# Fitting a Minibinder to a Phosphohydrolase

Let us begin with a phenylalanine. It sat on a loop of our target, a phosphohydrolase, where both helices of a 67-residue minibinder and its N-terminal tail came together.

The target sequence: MSRKNAILTYTNTLFYPLDPRAEEIHIEDIAHALSQMCRANGHFKKFHSVAQHCINCTLEARARHLSERVQLACLLHDASEAYISDITRPVKCYLKEYCRIEHKLQQAIYAKFCLGDMNEAELKEVEAVDNALLYYEFERLHHQGIHKQPPRVFSSPDTSERNMTAVERQFLQLTEQLLEHIASKNR

The starting binder: SKVYTAEDLYQVLDNMRRQHYNFAQMLREMIARGADEEEIKALRAHLAYMESSIASFREFIEEYLSQ

Structure prediction before any mutation:
């Protein structure tokens, strides 16, 4: 099958969402795109980026004393959205082709960043952190909460307005830090 | 003072519009290959939601920059 539907990324990489390849995945593209993407599809009362949400999840995983692998997985759990955008969960369950593409891409991203062998327990930890931050952020950024009894949060997630370049830099710094720690433990 | 410039916010809006274009292309391809009607209906609903999101964010930009 010929490669179709290329996008031109921030690093000037031609990326093909239907045929993701490790050499075409760059953390700089992910950090840049996610720092400029609206969380909650722009329905929050102020701008809150996907990158900031991912940083918040990473710091929450850290506050919960979860592994550096889980911390990095939290940071990268929405990285596929840098390439194929997000679809809300209620709609996503009807879009089998999208889910297949997203899964393949997310697995390629995890594999590139030393997370290709994440187990079920680790993935459940990521999901629990993501869910807790979803409720925390909605409560503070939307005038109505979405859950009467939200999950406990152990960190102090940042929901303030932040300079987009500063968020992008923090995302990159956390990625580099966590990758270095994971790599040093595997040696 | 303000954290975001007009350039920052319009870049976000442009990204949302690009995302919408990509899903519109996906819808055309799904229709052309005779994809499942429920999947087509769901993607049409998502495109409508994205249009509302783009409109809401444009209003946010106008309000933010007017302060």

That residue was target Phe47. From there, the binder's second helix ran past the target's Asn41 and His43 toward Ile87, Val91 and Tyr94. In each trial, a script made replacements in the best binder so far, which we will call the working design. Every structure came from a model, and every effect on binding was predicted from those structures rather than measured.

## Trial 1: Q11S and H46L

Gln11, on the binder's first helix, grazed target Gln36, while His46, on the second, lay against target Ile87 and Val91. Computed binding went down, and the starting design stayed. Both new residues kept the old partners, but binder Tyr49 and Ser53 lost contact with target His43, suggesting a disturbance farther along the helix.

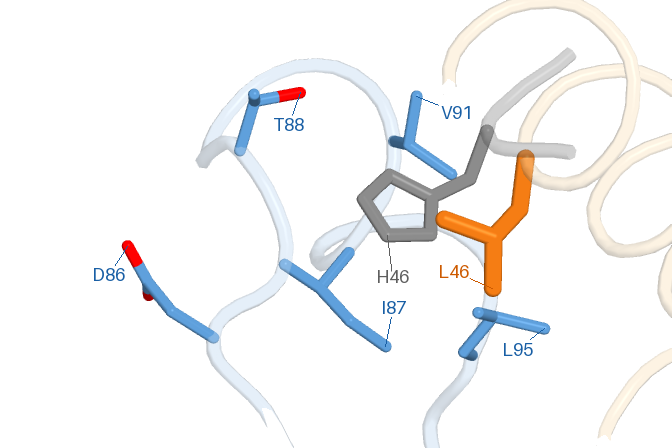
H46L near target Ile87 and Val91, with the old side chain gray, the new one orange and target residues blue. Dashes in these pictures mark polar contacts in a single prediction; the text follows the consensus of the predictions, so the two can differ.

## Trial 2: N15S and F57V

Binder Asn15 hydrogen-bonded to target Gln36, and Phe57 rested on target Cys38 and Phe47. This pair scored below the working design and was dropped. Ser15 found no lasting partner, and Val57 reached only target Gly42. Binder Gln11 picked up a bond to Gln36, apparently too little to compensate for the shorter side chains.

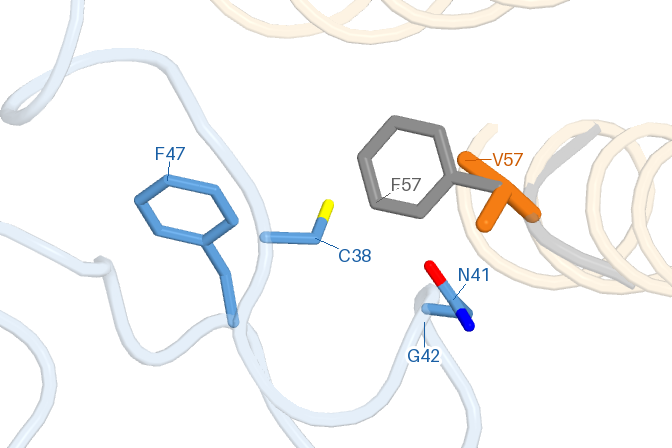
F57V among target Cys38, Gly42 and Phe47.

## Trial 3: Y4F and F60Y

Tyr4, in the binder's tail, touched target Phe47, Glu161, Arg162 and Met164 and bonded to the Arg162 backbone. Phe60, on the second helix, leaned on target Lys46 and Phe47.

The modelled interface improved, and both replacements entered the working design. Both rings kept their packing, though Phe4 gave up the backbone bond and binder Val3 lost target Glu161. Tyr60 added hydrogen bonds to target Glu161 and the Phe47 backbone, plausibly a better use for a hydroxyl.

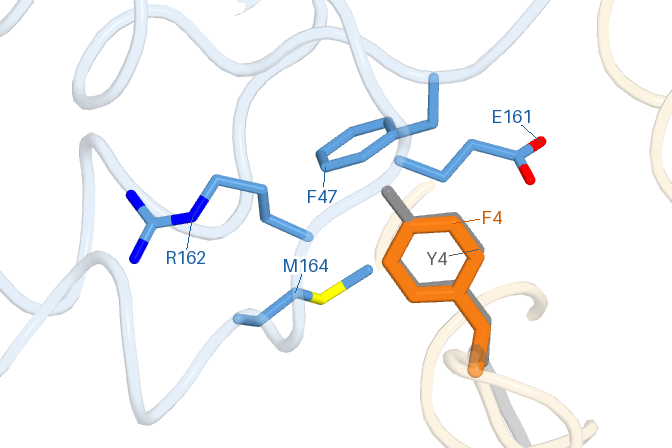
Y4F beside target Phe47, Glu161, Arg162 and Met164.

## Trial 4: M30Q and F57Q

Met30, on the first helix, only brushed target Leu95, whereas Phe57 covered target Cys38 and Phe47. The replacements were predicted to impair binding and were discarded. Gln30 had no stable contact, Gln57 scarcely reached the ring's former partners, and binder Phe23 lost target Ser85. Like valine, glutamine probably could not supply the ring's broad nonpolar surface.

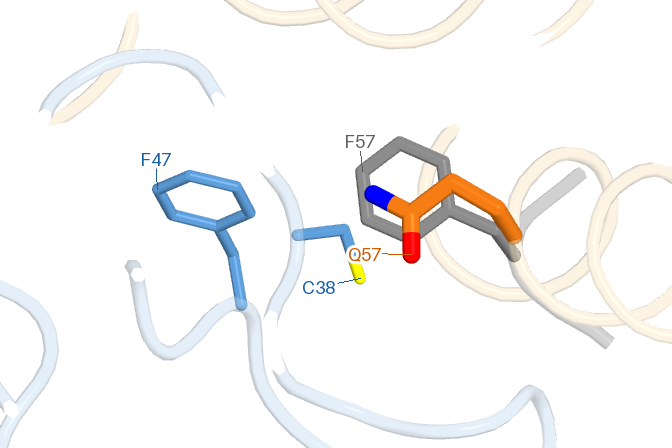
F57Q facing target Cys38 and Phe47.

## Trial 5: D8E and D36E

Here two binder acids each grew by a carbon. Asp8 lay against target Met164, and Asp36, in a loop, had no regular partner. Computed binding hardly moved, so the working design stood. Glu8 still met Met164 and Glu36 remained free, as one might expect with the charges preserved.

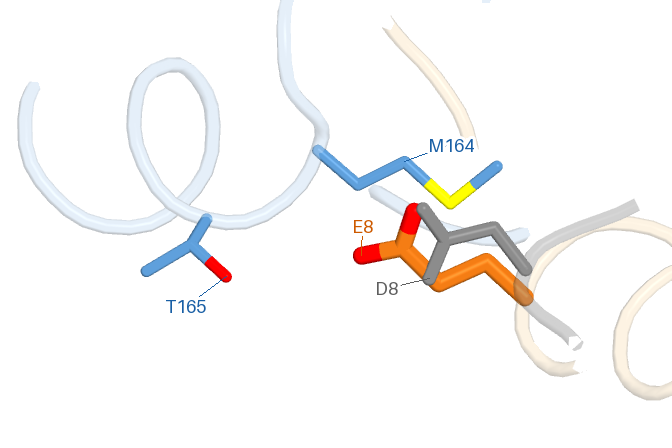
D8E next to target Met164 and Thr165.

## Trial 6: H46I and Y60R

Binder His46 sat on target Ile87 and Val91, while Tyr60 engaged target Lys46, Phe47 and Glu161. The predicted loss was large, and neither replacement was kept. Ile46 retained its partners and added target Leu95. Arg60 abandoned the tyrosine's contacts for bonds to the backbone of target Gly42 and Phe44. Losing the ring may have been costly, but its effect was not isolated.

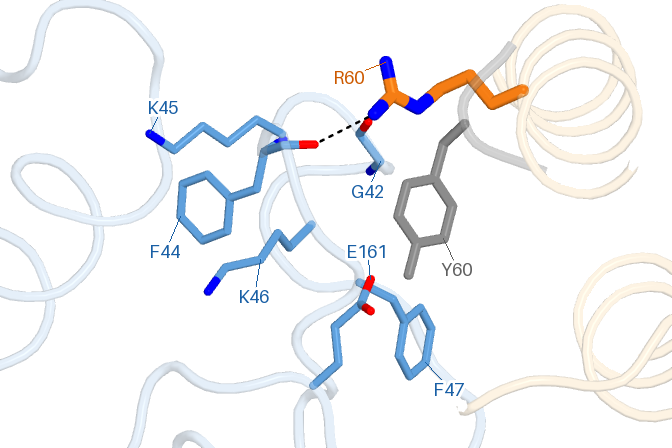
Y60R with target Gly42, Phe44, Lys46, Phe47 and Glu161.

## Trial 7: F4Y and R18Q

Binder Phe4 nestled among target Phe47, Glu161, Arg162 and Met164, while Arg18, on the first helix, made no sustained contact. The variant scored about level with the working design and was not adopted. Tyr4 recovered its bond to the Arg162 backbone to little apparent effect, which pointed to Tyr60 as the likelier source of the earlier gain.

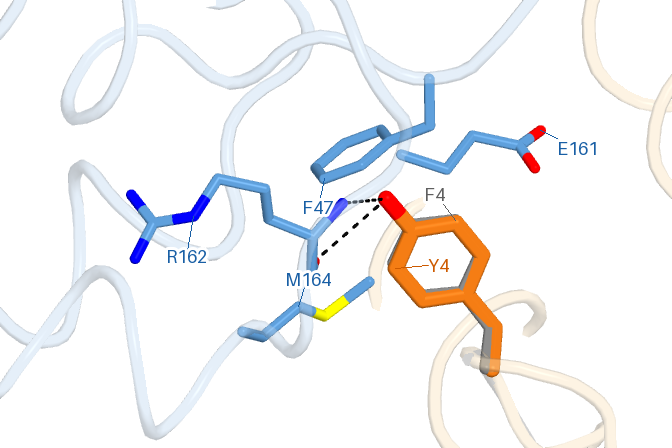
F4Y amid target Phe47, Glu161, Arg162 and Met164.

## Trial 8: E39M and Y64L

Now consider the two ends of the binder's second helix. Glu39 skimmed target Tyr94, Leu95 and Lys96, and Tyr64 rested on target Glu161. Computed binding fell sharply, and the pair was set aside. The variant could not be placed reliably on the target, so its contacts offered no explanation.

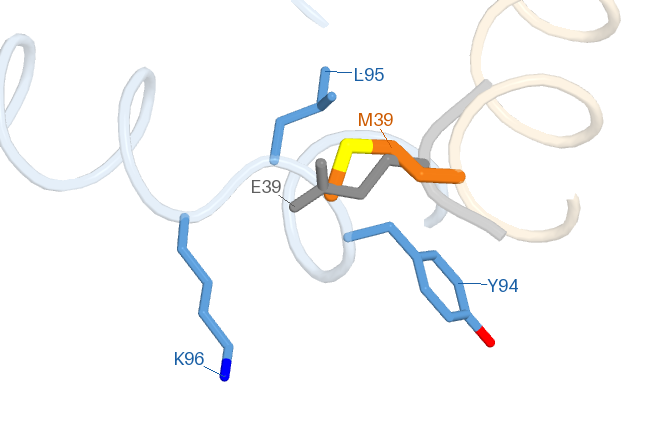
E39M near target Tyr94, Leu95 and Lys96, with the variant laid onto the earlier design's pose.

## Trial 9: L9H and Q19M

On the first helix, Leu9 lightly touched target Met164, and Gln19 lay against target Ser85. This variant scored far below the working design, which remained in place. Again the binding position was uncertain. A polar histidine might have upset the binder's own packing, but that was conjecture.

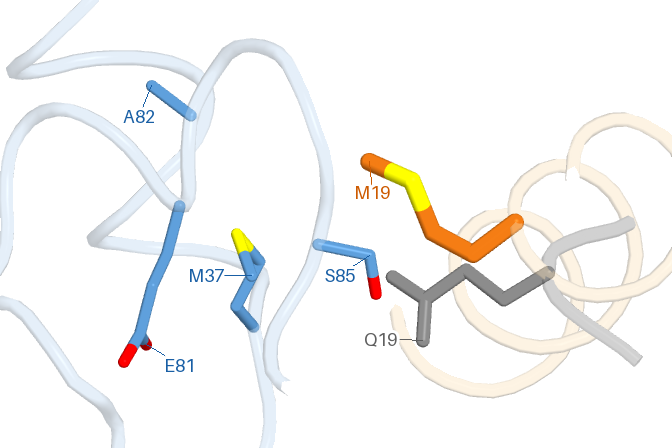
Q19M with target Met37, Glu81, Ala82 and Ser85.

## Trial 10: A42L and L43F

These neighbours on the second helix both became larger. Ala42 had touched target Tyr94, and Leu43 target Leu95. The modelled interface deteriorated, and the smaller residues stayed. Both contacts had survived, and Phe43 even added target Val91, so the contacts alone did not account for the loss.

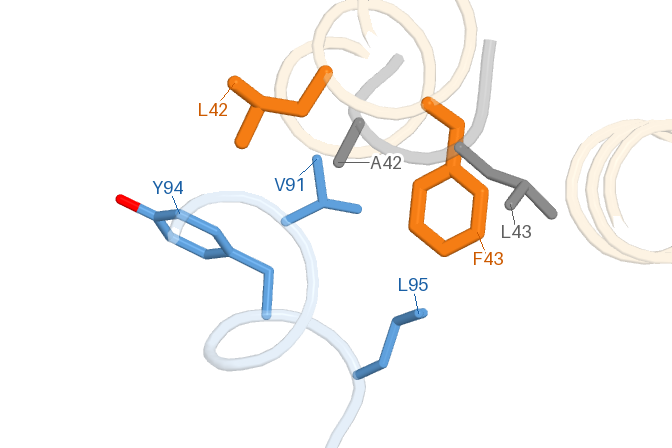
A42L and L43F opposite target Val91, Tyr94 and Leu95.

## Trial 11: F4Y and S56F

Binder Phe4 occupied its patch around target Phe47 and Arg162, while Ser56, on the second helix, just reached target Gly42 and His43. Predicted binding was essentially unchanged, and neither replacement was carried forward. Tyr4 again bonded to the Arg162 backbone, and Phe56 settled against Gly42 and His43. Extra contact evidently did not guarantee a gain.

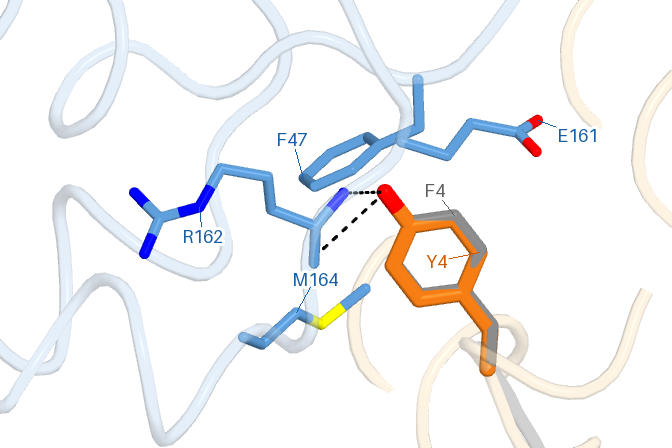
F4Y alongside target Phe47, Glu161, Arg162 and Met164.

## Trial 12: K2L and S53G

Lys2, in the binder's tail, had no persistent partner. Ser53, on the second helix, pressed against target Asn41 and His43, hydrogen-bonding to the former's backbone and to the histidine.

The predicted gain was large, and both replacements joined the working design. Leu2 remained unengaged, but Gly53 bonded to His43 through its own backbone. Binder Tyr49 gained a backbone bond to His43 and a bond to the backbone of target Ala40, while binder Met16 met target Cys38. Removing a side chain probably let the helix sit closer to this loop, although S53G was never tested alone.

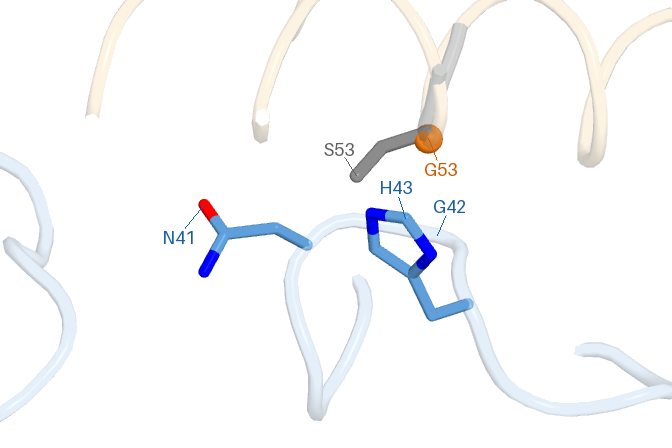
S53G beside target Asn41, Gly42 and His43.

## Trial 13: Q11E and A45F

Both binder residues were peripheral, Gln11 grazing target Gln36 and Ala45 grazing target Val91. Computed binding held roughly steady, leaving the working design as it was. Glu11 lost its contact, Phe45 lay more fully on Val91, and binder Gln19 gained a bond to target Ser85. These effects may have been small or may have cancelled.

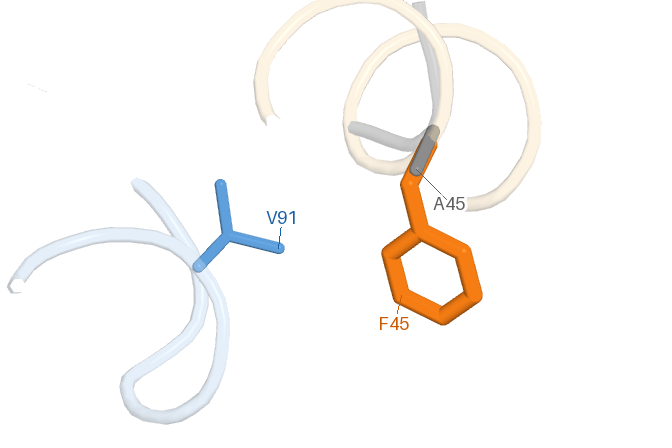
A45F next to target Val91.

## Trial 14: Y49A and S52T

Binder Tyr49 spread across target Asn41, His43 and Thr88, with bonds to Ala40 and His43. Nearby, binder Ser52 also bonded to His43. The result was a predicted loss, and the pair was rejected. Ala49 kept only its backbone bond to His43, and Thr52 touched that histidine without bonding. Bonds from binder Gly53 to His43 and binder His46 to target Asp86 also vanished, suggesting that these contacts supported one another.

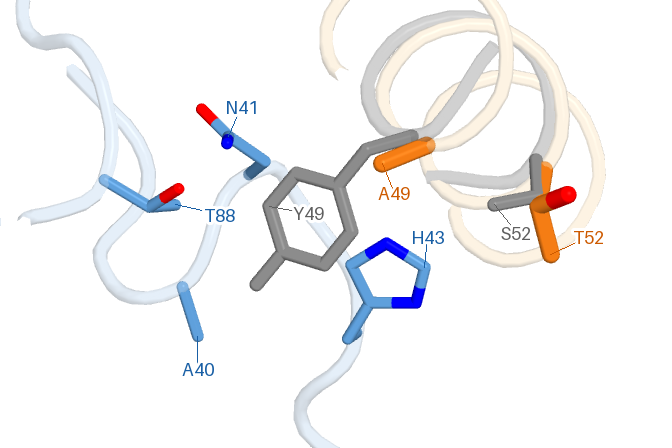
Y49A and S52T with target Ala40, Asn41, His43 and Thr88.

## Trial 15: V12A and N15V

Back on the first helix, Val12 touched target Gln36, Phe47 and Met164, while Asn15 by now only brushed Gln36. The variant scored about the same and was not retained. Ala12 kept just Phe47, Val15 skimmed target Gln36 and Met37, and binder Met16 gained target Asn41. This stretch seemed fairly tolerant.

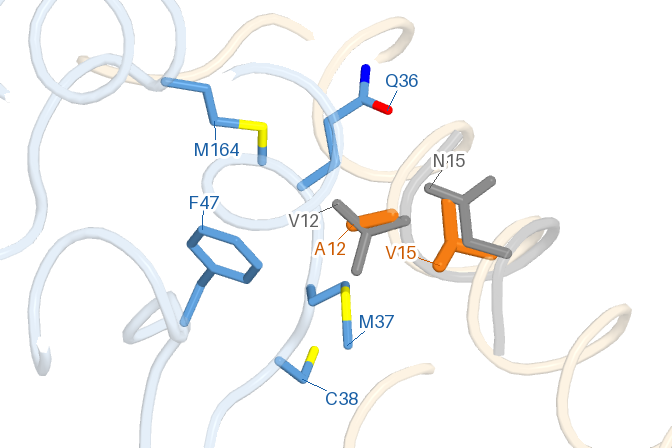
V12A and N15V near target Gln36, Met37, Phe47 and Met164.

## Trial 16: Q19A and G53N

Binder Gln19 rested on target Ser85, and Gly53 held target His43 through its backbone. The modelled interface deteriorated greatly, and both replacements were dropped. Ala19 hardly reached Ser85. Asn53 made contacts much like the original serine's, while binder Tyr49 and Ser52 lost their bonds to His43 and binder Met16 left target Cys38. A side chain at position 53 probably held the helix away again, though Q19A may have contributed.

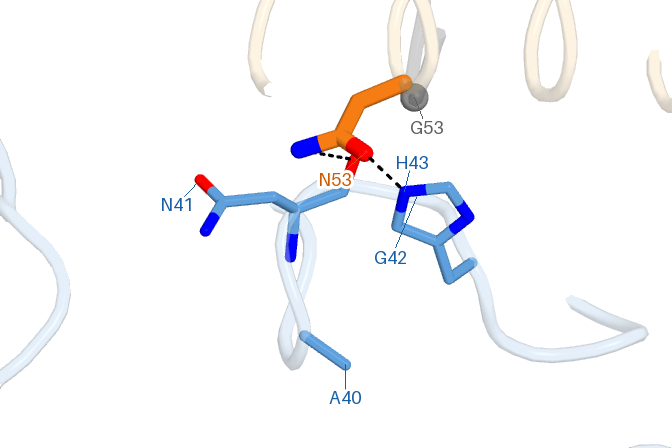
G53N against target Ala40, Asn41, Gly42 and His43.

## K2L, Y4F, S53G and F60Y together

The best design combined the replacements from trials 3 and 12. It scored far above the start, and its interface was predicted with confidence.

Its sequence: SLVFTAEDLYQVLDNMRRQHYNFAQMLREMIARGADEEEIKALRAHLAYMESGIASFREYIEEYLSQ

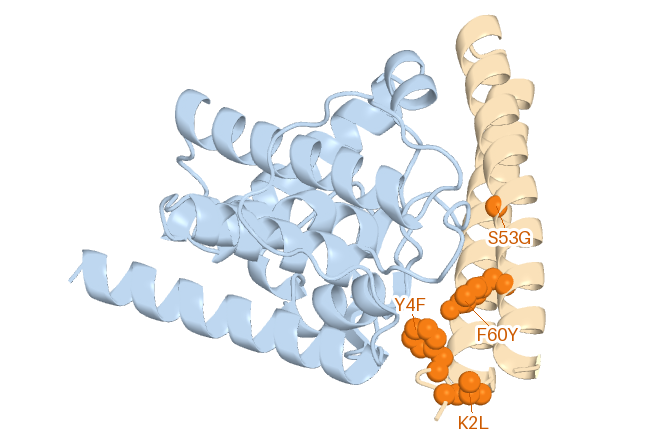
The whole final complex, with the target pale blue, the binder pale orange and side chains that differ from the start as orange spheres.

So what did this target want? Around target His43, the predictions favored a close backbone approach, with glycine at binder position 53, tyrosine at 49 and serine at 52. Around target Phe47, they favored aromatic rings: phenylalanine at 57, either phenylalanine or tyrosine at 4, and tyrosine at 60, whose hydroxyl could reach target Glu161. Binder Phe23, Ala42, Leu43 and His46 covered the largely nonpolar patch around target Ile87, Val91, Tyr94 and Leu95.

The cautions were less certain, because replacements came in pairs. The predictions disfavored a side chain at binder position 53, losing the rings at 49, 57 or 60, aliphatic residues at 46, and extra bulk at 42 and 43. They also argued for leaving binder Leu9, Gln19, Glu39 and Tyr64 alone. New rings at 45 or 56 brought no evident benefit. The best computed binding came with the central aromatic contacts intact and room left for the target's His43 loop.